# Reshaping an antibody interface with a ThiS family protein

The target was a ThiS family protein from Halobellus limi: MDVTVYGPLRSATGGKRVSVDFEGGTVRDAVDAVVAAYPRAEGHLFGDDGRLASSVRLAVDGTAAEPDDPCPADASLSIHPAMRGG

The starting binder was an antibody Fv: VH: EVQLVESGGGLVQPGRSLTLSCGASGFTFSDSLMHWVRQAPGKGLEWVSGISDGLNMIGYADSVKGRFIISRDNAKNSLYLHMRSLTAEDTALYYCAKGPDYGTDPDSGIQYWGQGTLVTVSS VL: QSVLTQPPSVSAAPGQKVAISCSGSTSIFDDYDVSWYQQFPGTAPKLLLYDDNKRASGIPDRFSGSKSGTSATLGITGLQTGDEAVYFCSTEYDSPVYRLFGGGTKLTVL

In silico complex, binder last:
């Protein structure tokens, strides 16, 4: 799965564009796969309660997506991190 | 083919309100991050506000926060800037500008700019 | 803005080269791409470069960009009198809808 990350996530993944192993599932499952590959991304995506922060924005193949939406294994995922101080 | 046409500028007194409009064509308006950027006479560019429906986000520069409201009407392909409590420091040419489409890798910055509409705030 | 700093002016002769700097923080330049805009008097800004070093459509290869540490640079070679303009650097900042602009650099071609 190809993943594009923005802002401070680029430091967590070591690059703007990365690849992660993902067998398909939900968009949330794809986000979990990114954190599994790049543990430093967790703090930019999840709040203290362990929930995905409401300010995180996700897209699958260029279309806005919600965590429960389907995400094919060969899709492109874009992740905009949680806004600081918002 | 992409066109952005601003309107609604003019001479207003301090403390008054004004609404700017931008008519857009030649692209899928609802997919785009849109901006207002202003330039005071003889000065540099100042980002004023941005809006993205795809990101469900609106932003404002500190200098206008609480006084200006950005909005869009995707059915009319129109961007608006509602300006209240105007001061002389708001005198500028106001550009409507198109940023990248939501969810795409930004391979362009602010690629398309209108001609601007002049706002003069003077007694 | 205080975050992106450009020299107010630079000058060089026709046929020469010039570098226009944009100073920022490591955290901004590591996290965000730089774009550059050219503005002639009485006209709207024109996108020149994006993604730090990619030229917009129709921009000749004598315009180039780089970014390293706390600095981004617009390079112009083979200067022409028609290159006389104001040049702005820009980045995304904090959230995807926010933009920063440098103060602009006036290029004079003598």
């Amino acid at each position: 799965m190809d993943v594009t990350v923005y802002g401070p996530l680029r430091s967590a993944t070591g690059g703007k564009r990365v690849s992660v192993d993902f067998e398909g599932g939900t968009v949330r499952d794809a986000v979990d796969a990114v954190v599994a590959a790049y543990p430093r991304a967790e703090g930019h995506l999840f709040g203290d309660d362990g929930r995905l922060a409401s300010s995180v924005r996700l897209a699958v193949d260029g279309t806005a997506a919600e965590p429960d939406d389907p995400c094919p294994a060969d899709a492109s995922l874009s992740i905009h991190p949680a806004m600081r101080g918002g | 083919e992409v066109q952005l046409v601003e309107s609604g500028g003019g001479l207003v007194q301090p403390g008054r309100s004004l609404t700017l409009s931008c008519g857009a064509s030649g692209f899928t308006f609802s997919d785009s991050l849109m901006h207002w950027v202003r330039q005071a006479p003889g000065k540099g560019l100042e980002w004023v506000s941005g809006i993205s429906d795809g990101l469900n986000m609106i932003g404002y520069a500190d200098s206008v926060k609480g006084r200006f409201i950005i909005s869009r009407d995707n059915a009319k392909n129109s961007l608006y800037l509602h300006m209240r409590s105007l001061t002389a420091e708001d005198t500028a040419l106001y550009y409507c500008a198109k940023g990248p489409d939501y969810g795409t890798d930004p391979d362009s910055g602010i690629q398309y700019w209108g001609q601007g509409t002049l706002v003069t705030v003077s007694s | 803005q205080s975050v992106l700093t450009q020299p107010p002016s630079v000058s060089a002769a026709p046929g020469q080269k010039v570098a226009i700097s944009c100073s920022g923080s490591t955290s901004i330049f590591d996290d965000y791409d730089v774009s550059w805009y050219q503005q002639f008097p009485g006209t709207a800004p024109k996108l020149l470069l994006y993604d730090d070093n990619k030229r917009a459509s129709g921009i000749p290869d004598r315009f180039s960009g780089s970014k390293s540490g706390t600095s981004a640079t617009l390079g112009i070679t083979g200067l022409q009198t028609g290159d006389e303009a104001v040049y702005f650097c820009s980045t995304e900042y904090d959230s995807p809808v926010y933009r920063l602009f440098g103060g602009g650099t006036k290029l004079t071609v003598l």

Residues are numbered sequentially along each chain; binder residues carry VH or VL, and all others belong to the target. The site combined a basic patch (Arg10, Lys16, Arg17), a strand surface (Tyr6, Arg57, Ala59, His80) and a loop bearing Met83 and Arg84.

Every structure and effect on binding described here was computed by a predictive model, not measured. Each mutant was built on and compared with the baseline, the best design up to that point.

## The strand surface and CDR-L1

The first mutant combined VH Leu55Met, Tyr102Phe and Asp105Ala. The leucine had rested against Arg57 and His80, the tyrosine had touched Ala59 and Ala64 and hydrogen-bonded to the Leu58 backbone, and the aspartate had paired with Lys16 and Arg17. The set was predicted to be tolerated, without gain, and was not kept. VH Met55 and Ala105 made no lasting contacts, while VH Phe102 shifted onto Arg57 and His80. New contacts, including VH Met57 against Arg57, may have offset the losses.

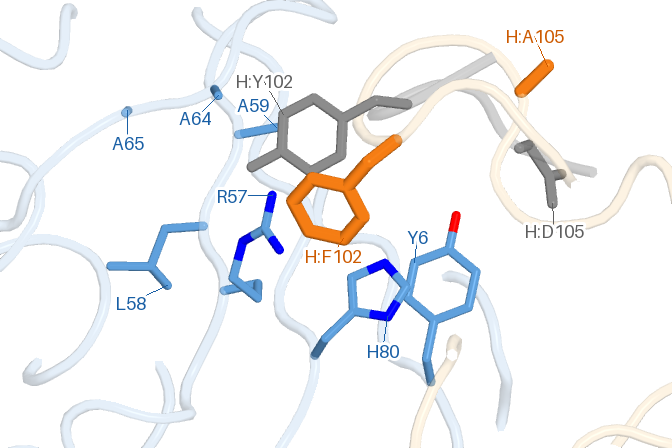
VH Tyr102Phe and Asp105Ala are shown with old side chains in gray, new ones in orange, and target residues including Arg57, Leu58 and His80 in blue. In every panel, a dashed line is a polar contact in that particular model; a bond that most other predictions lack is treated as absent in the text.

VL Asp30Trp and Tyr32Asp replaced an aspartate that grazed Arg10 and Ser11 and a tyrosine that lay against Gly7. This mutant ranked lower. It could not be placed reliably on the target, so any cause is conjecture, though an aspartate would cover the exposed backbone of a glycine less well than a ring.

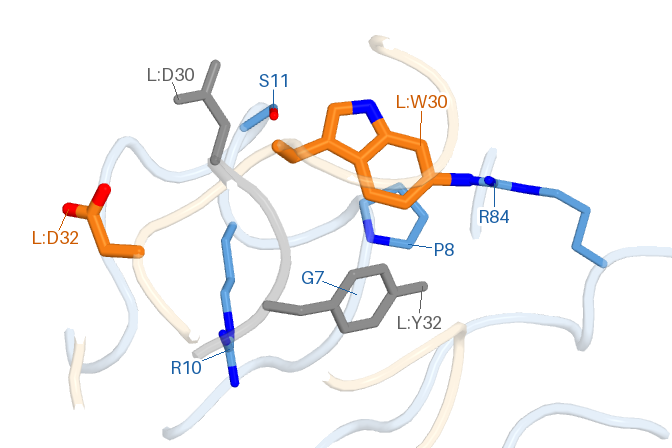
VL Asp30Trp and Tyr32Asp are shown with Gly7, Pro8, Arg10 and Ser11.

VL Asp30Gln alone removed the charge from the same peripheral position. The ranking hardly moved, and the baseline stayed. Glutamine likewise only brushed Arg10 and Ser11, suggesting that this charge contributed little.

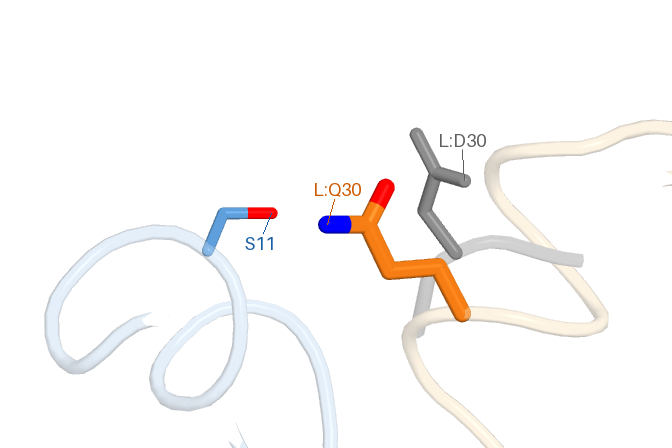
VL Asp30Gln appears with Ser11.

VH Tyr102His and VL Ser95Thr altered the ring beside Leu58, Ala59 and Ala64 and a serine touching Met83. The predicted effect was neutral, and neither was retained. Histidine lost the Leu58 hydrogen bond but contacted Arg57 and Ala64, and threonine stayed on Met83. A new salt bridge from VH Asp53 to Arg57 may have helped compensate.

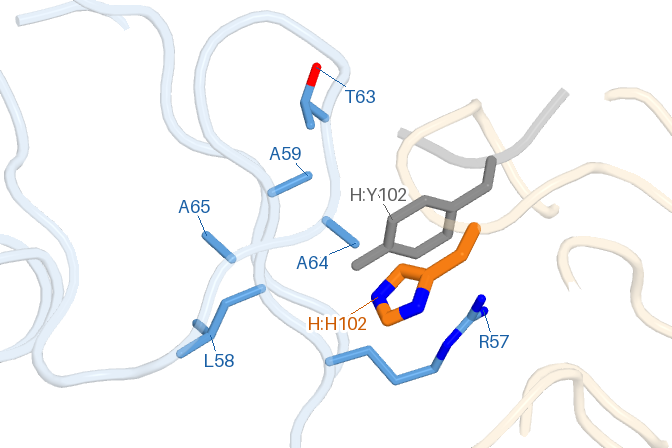
VH Tyr102His is drawn with Arg57, Leu58, Ala59 and Ala64.

## Around Lys16 and Arg17

VL Asp30Gln returned alongside VL Asp51Glu, which lengthened an acid already paired with Lys16. The pair came out ahead in the prediction and became the baseline. VL Glu51 formed salt bridges with both Lys16 and Arg17, while VL Gln30 remained peripheral. Since the glutamine alone had been neutral, the gain probably came from glutamate, whose extra methylene could bring a second positive charge within reach.

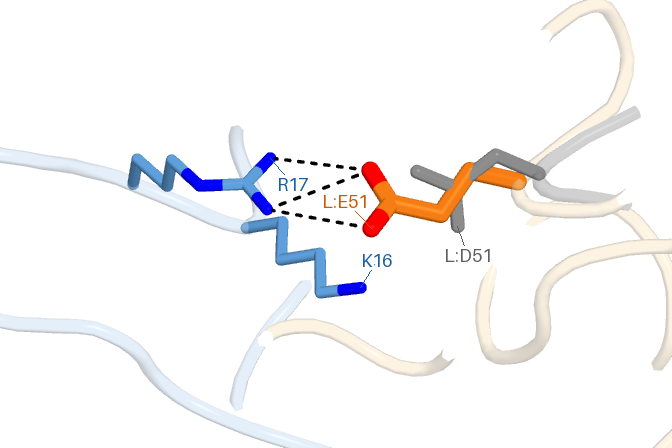
VL Asp51Glu is shown with Lys16 and Arg17.

The next mutant joined VH Asn56Gly, at a residue in faint contact with Arg57, to VL Glu51Asp, which shortened the acid bridging Lys16 and Arg17. Predicted affinity was lower. Glycine remained marginal to Arg57, and aspartate now scarcely reached Lys16. The lost salt bridges were the likelier cause, although the two mutations were not separated.

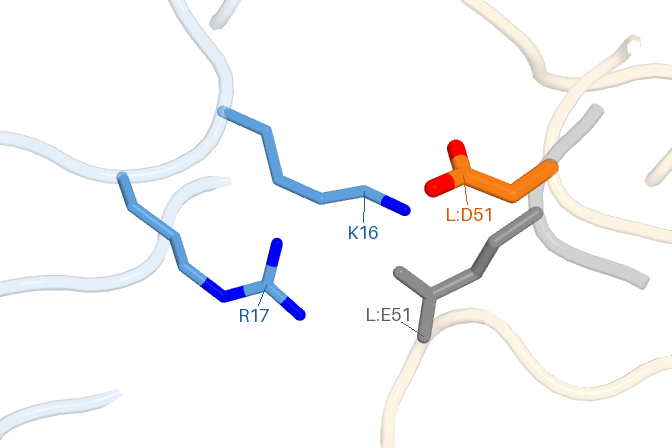
VL Glu51Asp is shown with Lys16 and Arg17.

## The light-chain loops and their neighbors

In CDR-L3, VL Asp94Tyr and Pro96Ile changed an aspartate that skimmed Arg84 and a proline resting on His80. The predicted effect was positive, and both were carried forward. Tyrosine lay against Met83 and Arg84 and hydrogen-bonded to the Arg84 backbone, while isoleucine reached Tyr6 as well as His80. VH Met57 also moved from Met83 to Arg57 and His80. Broader nonpolar packing plausibly helped, but neither mutation could be credited alone.

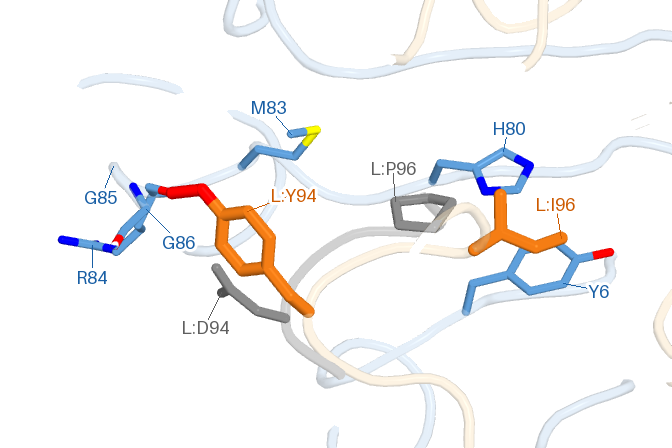
VL Asp94Tyr and Pro96Ile appear with Tyr6, His80, Met83 and Arg84.

VL Asp31Pro came with VL Ser95Thr. The aspartate had touched Gly7 and hydrogen-bonded to Ser11 and, through its backbone, to Arg10; the serine by now only grazed Met83. The mutant ranked far lower, and no dependable binding arrangement emerged. The threonine had been tolerated earlier, so suspicion fell on proline, which restricts the backbone and lacks both an amide hydrogen and a polar side chain.

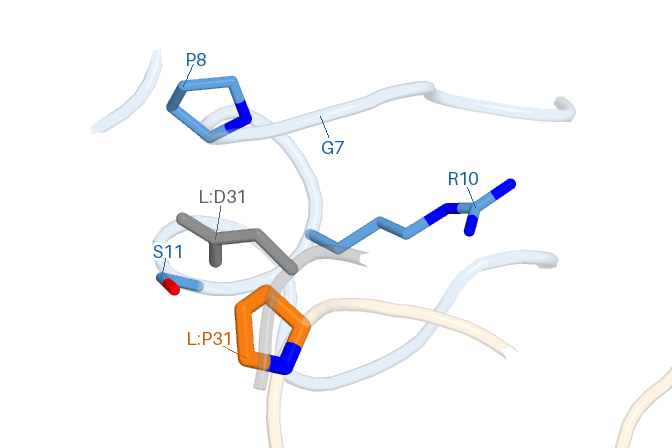
VL Asp31Pro is drawn with Gly7, Pro8, Arg10 and Ser11.

VH Gly54Tyr, at a residue lightly touching Ala64, was combined with VL Asp31Gly and Tyr94Phe, at residues hydrogen-bonded to Ser11 and the Arg84 backbone respectively. Together they came out behind in the prediction. VH Tyr54 and VL Gly31 made backbone hydrogen bonds to Ala64 and Gly7, and VL Phe94 preserved its packing, but the bonds to Ser11 and Arg84 disappeared. Losing the VL Asp31 side chain may have mattered, though its share was not isolated.

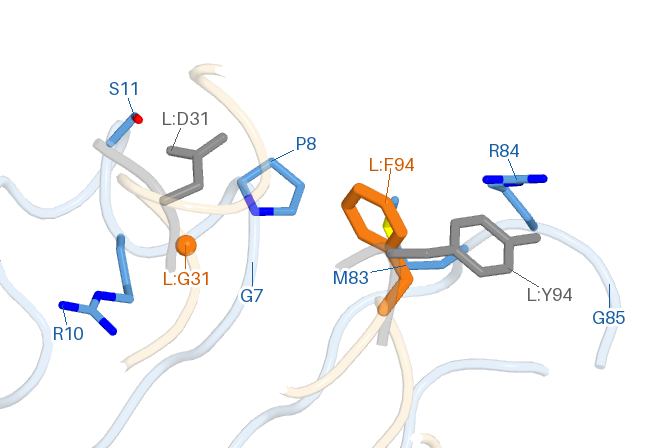
VL Asp31Gly and Tyr94Phe are shown with Gly7, Arg10, Ser11, Met83 and Arg84.

VH Gly54Ala and Gly103Ile added side chains at glancing contacts with Ala64 and Gly62, while VL Tyr94Arg replaced the ring on Met83 and Arg84. Predicted affinity was essentially unchanged, so the baseline stood. Both VH positions stayed marginal, and arginine merely brushed Met83. The tyrosine's contacts therefore seemed dispensable, unless new packing of VH Asp107 on Tyr6 made up for them.

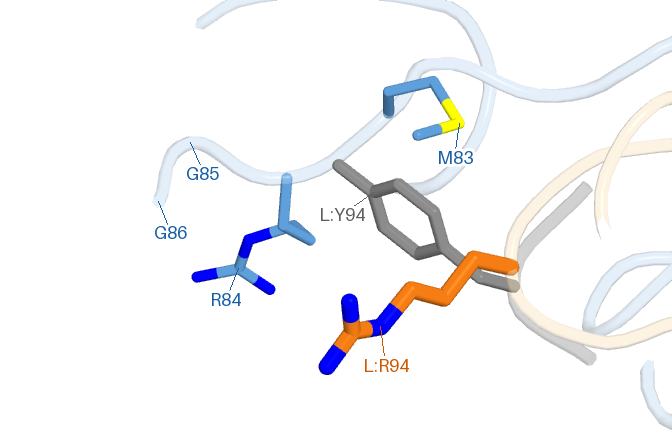
VL Tyr94Arg appears with Met83 and Arg84.

VL Asp33Glu and Glu51Ser changed two acids, the first paired with Arg10 and Lys16, the second with Lys16 and Arg17. The combination was predicted to be severely damaging, and the modelled complex was too uncertain to read contacts from. Serine cannot form salt bridges, and the longer VL Glu33 may have fitted poorly, so the charge pairing around Lys16 probably suffered.

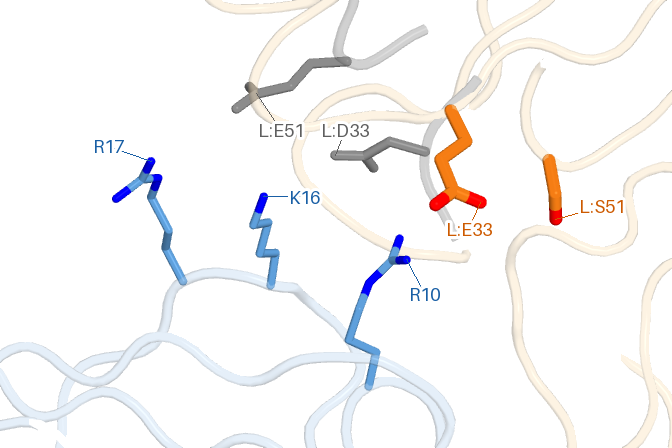
VL Asp33Glu and Glu51Ser are drawn with Arg10, Lys16 and Arg17.

## CDR-H2 and the surrounding loops

VH Gly54Val, on its own, put a branched side chain at the slight contact with Ala64. It ranked higher and became the baseline. Valine still hardly met Ala64; elsewhere, VH Tyr102 gained contact with Gly62 and VH Met57 lost His80. These contacts did not clearly explain the gain.

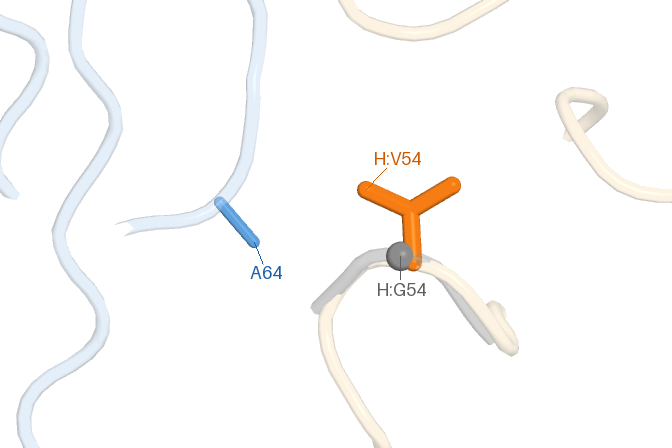
VH Gly54Val is shown with Ala64.

VH Asn56Ser and VL Tyr32Arg replaced an asparagine whose backbone now hydrogen-bonded to Arg57 and the tyrosine covering Gly7. The predicted effect was strongly negative. Serine kept only a faint contact with Arg57, while arginine still lay on Gly7. Exchanging an aromatic ring for a positive charge near Arg10 was a plausible cause, though the serine could also have contributed.

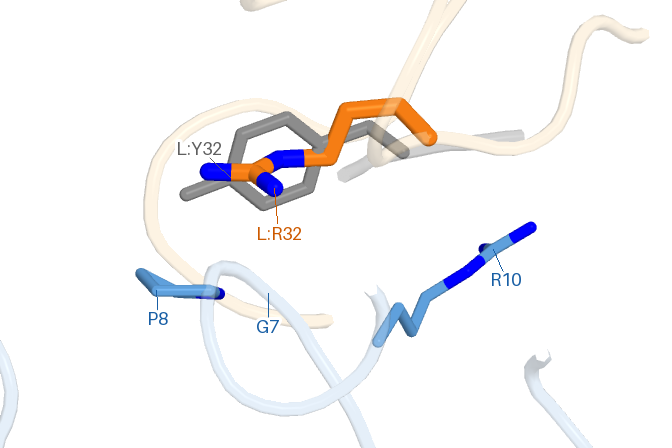
VL Tyr32Arg appears with Gly7, Pro8 and Arg10.

VH Ser52Ala and Asn56Gly were tried with VL Tyr94Asp. The serine had no persistent target contact, the asparagine held its backbone bond to Arg57, and the tyrosine rested on Arg84. This set was predicted to be advantageous and was adopted. Alanine stayed out of contact, glycine lost the Arg57 bond, the restored aspartate hydrogen-bonded to the Arg84 backbone, and VH Met57 regained His80. An acid may have suited Arg84, or CDR-H2 may have settled differently. The result also suggested that the VL mutations had driven both earlier losses involving VH Asn56.

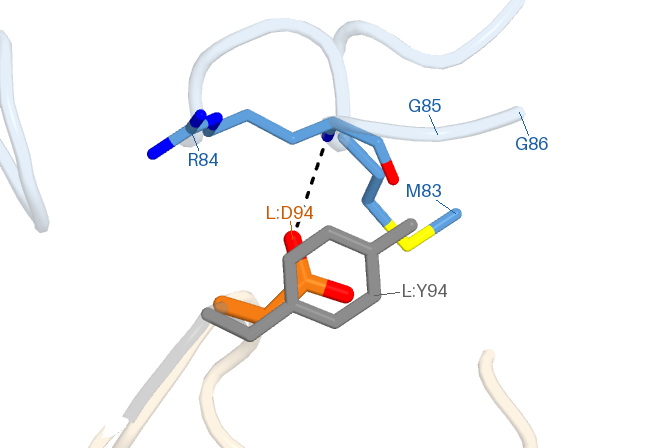
VL Tyr94Asp is drawn with Met83 and Arg84.

VH Met57Ser and Pro106Ile changed a methionine lying across Arg57 and His80 and a proline at the edge of Tyr6. The mutant came out far behind in the prediction. Neither new residue held a contact, and VH Tyr102 lost Gly62 along with its packing and hydrogen bond to His80. Shortening the methionine, loosening CDR-H3, or both probably disrupted packing on the strand surface.

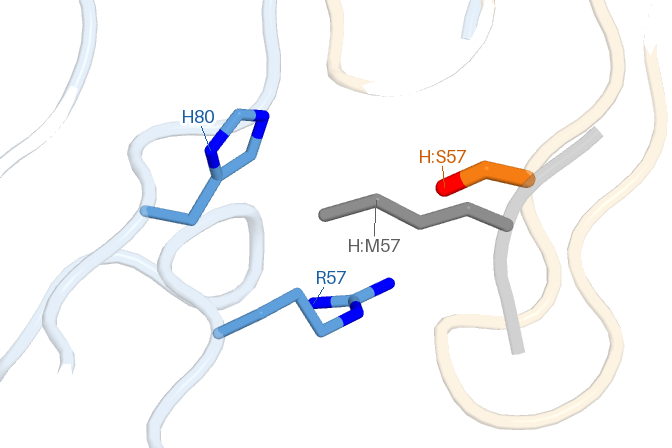
VH Met57Ser is shown with Arg57 and His80.

## The whole interface

The best design carried VH Ser52Ala, Gly54Val and Asn56Gly with VL Asp30Gln, Asp51Glu and Pro96Ile. It ranked far higher than the start, with a confidently predicted interface.

Its sequence was: VH: EVQLVESGGGLVQPGRSLTLSCGASGFTFSDSLMHWVRQAPGKGLEWVSGIADVLGMIGYADSVKGRFIISRDNAKNSLYLHMRSLTAEDTALYYCAKGPDYGTDPDSGIQYWGQGTLVTVSS VL: QSVLTQPPSVSAAPGQKVAISCSGSTSIFQDYDVSWYQQFPGTAPKLLLYEDNKRASGIPDRFSGSKSGTSATLGITGLQTGDEAVYFCSTEYDSIVYRLFGGGTKLTVL

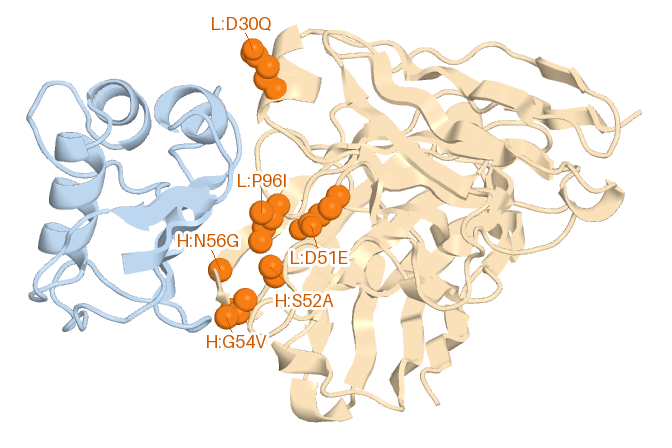
The final complex is shown with the target in pale blue, the binder in pale orange and side chains that differ from the start as orange spheres.

The predictions favored acids facing the basic patch: VL Asp33 for Arg10 and Lys16, and the longer VL Glu51 for Lys16 and Arg17, joined in the final model by VH Asp107. Beside them, they favored hydrogen bonding from VL Asp31 and the aromatic VL Tyr32 over Gly7. Nonpolar and aromatic side chains covered the strand surface around His80, namely VH Leu55, Met57 and Tyr102 and VL Ile96. Valine was preferred to glycine at VH 54, while VL 94 accepted varied chemistry.

The changes to avoid, judged from combined mutations, were shortening or neutralizing VL Glu51, replacing VL Asp31 with proline or glycine, putting a charge at VL 32, and stripping away the packing around Arg57 and His80.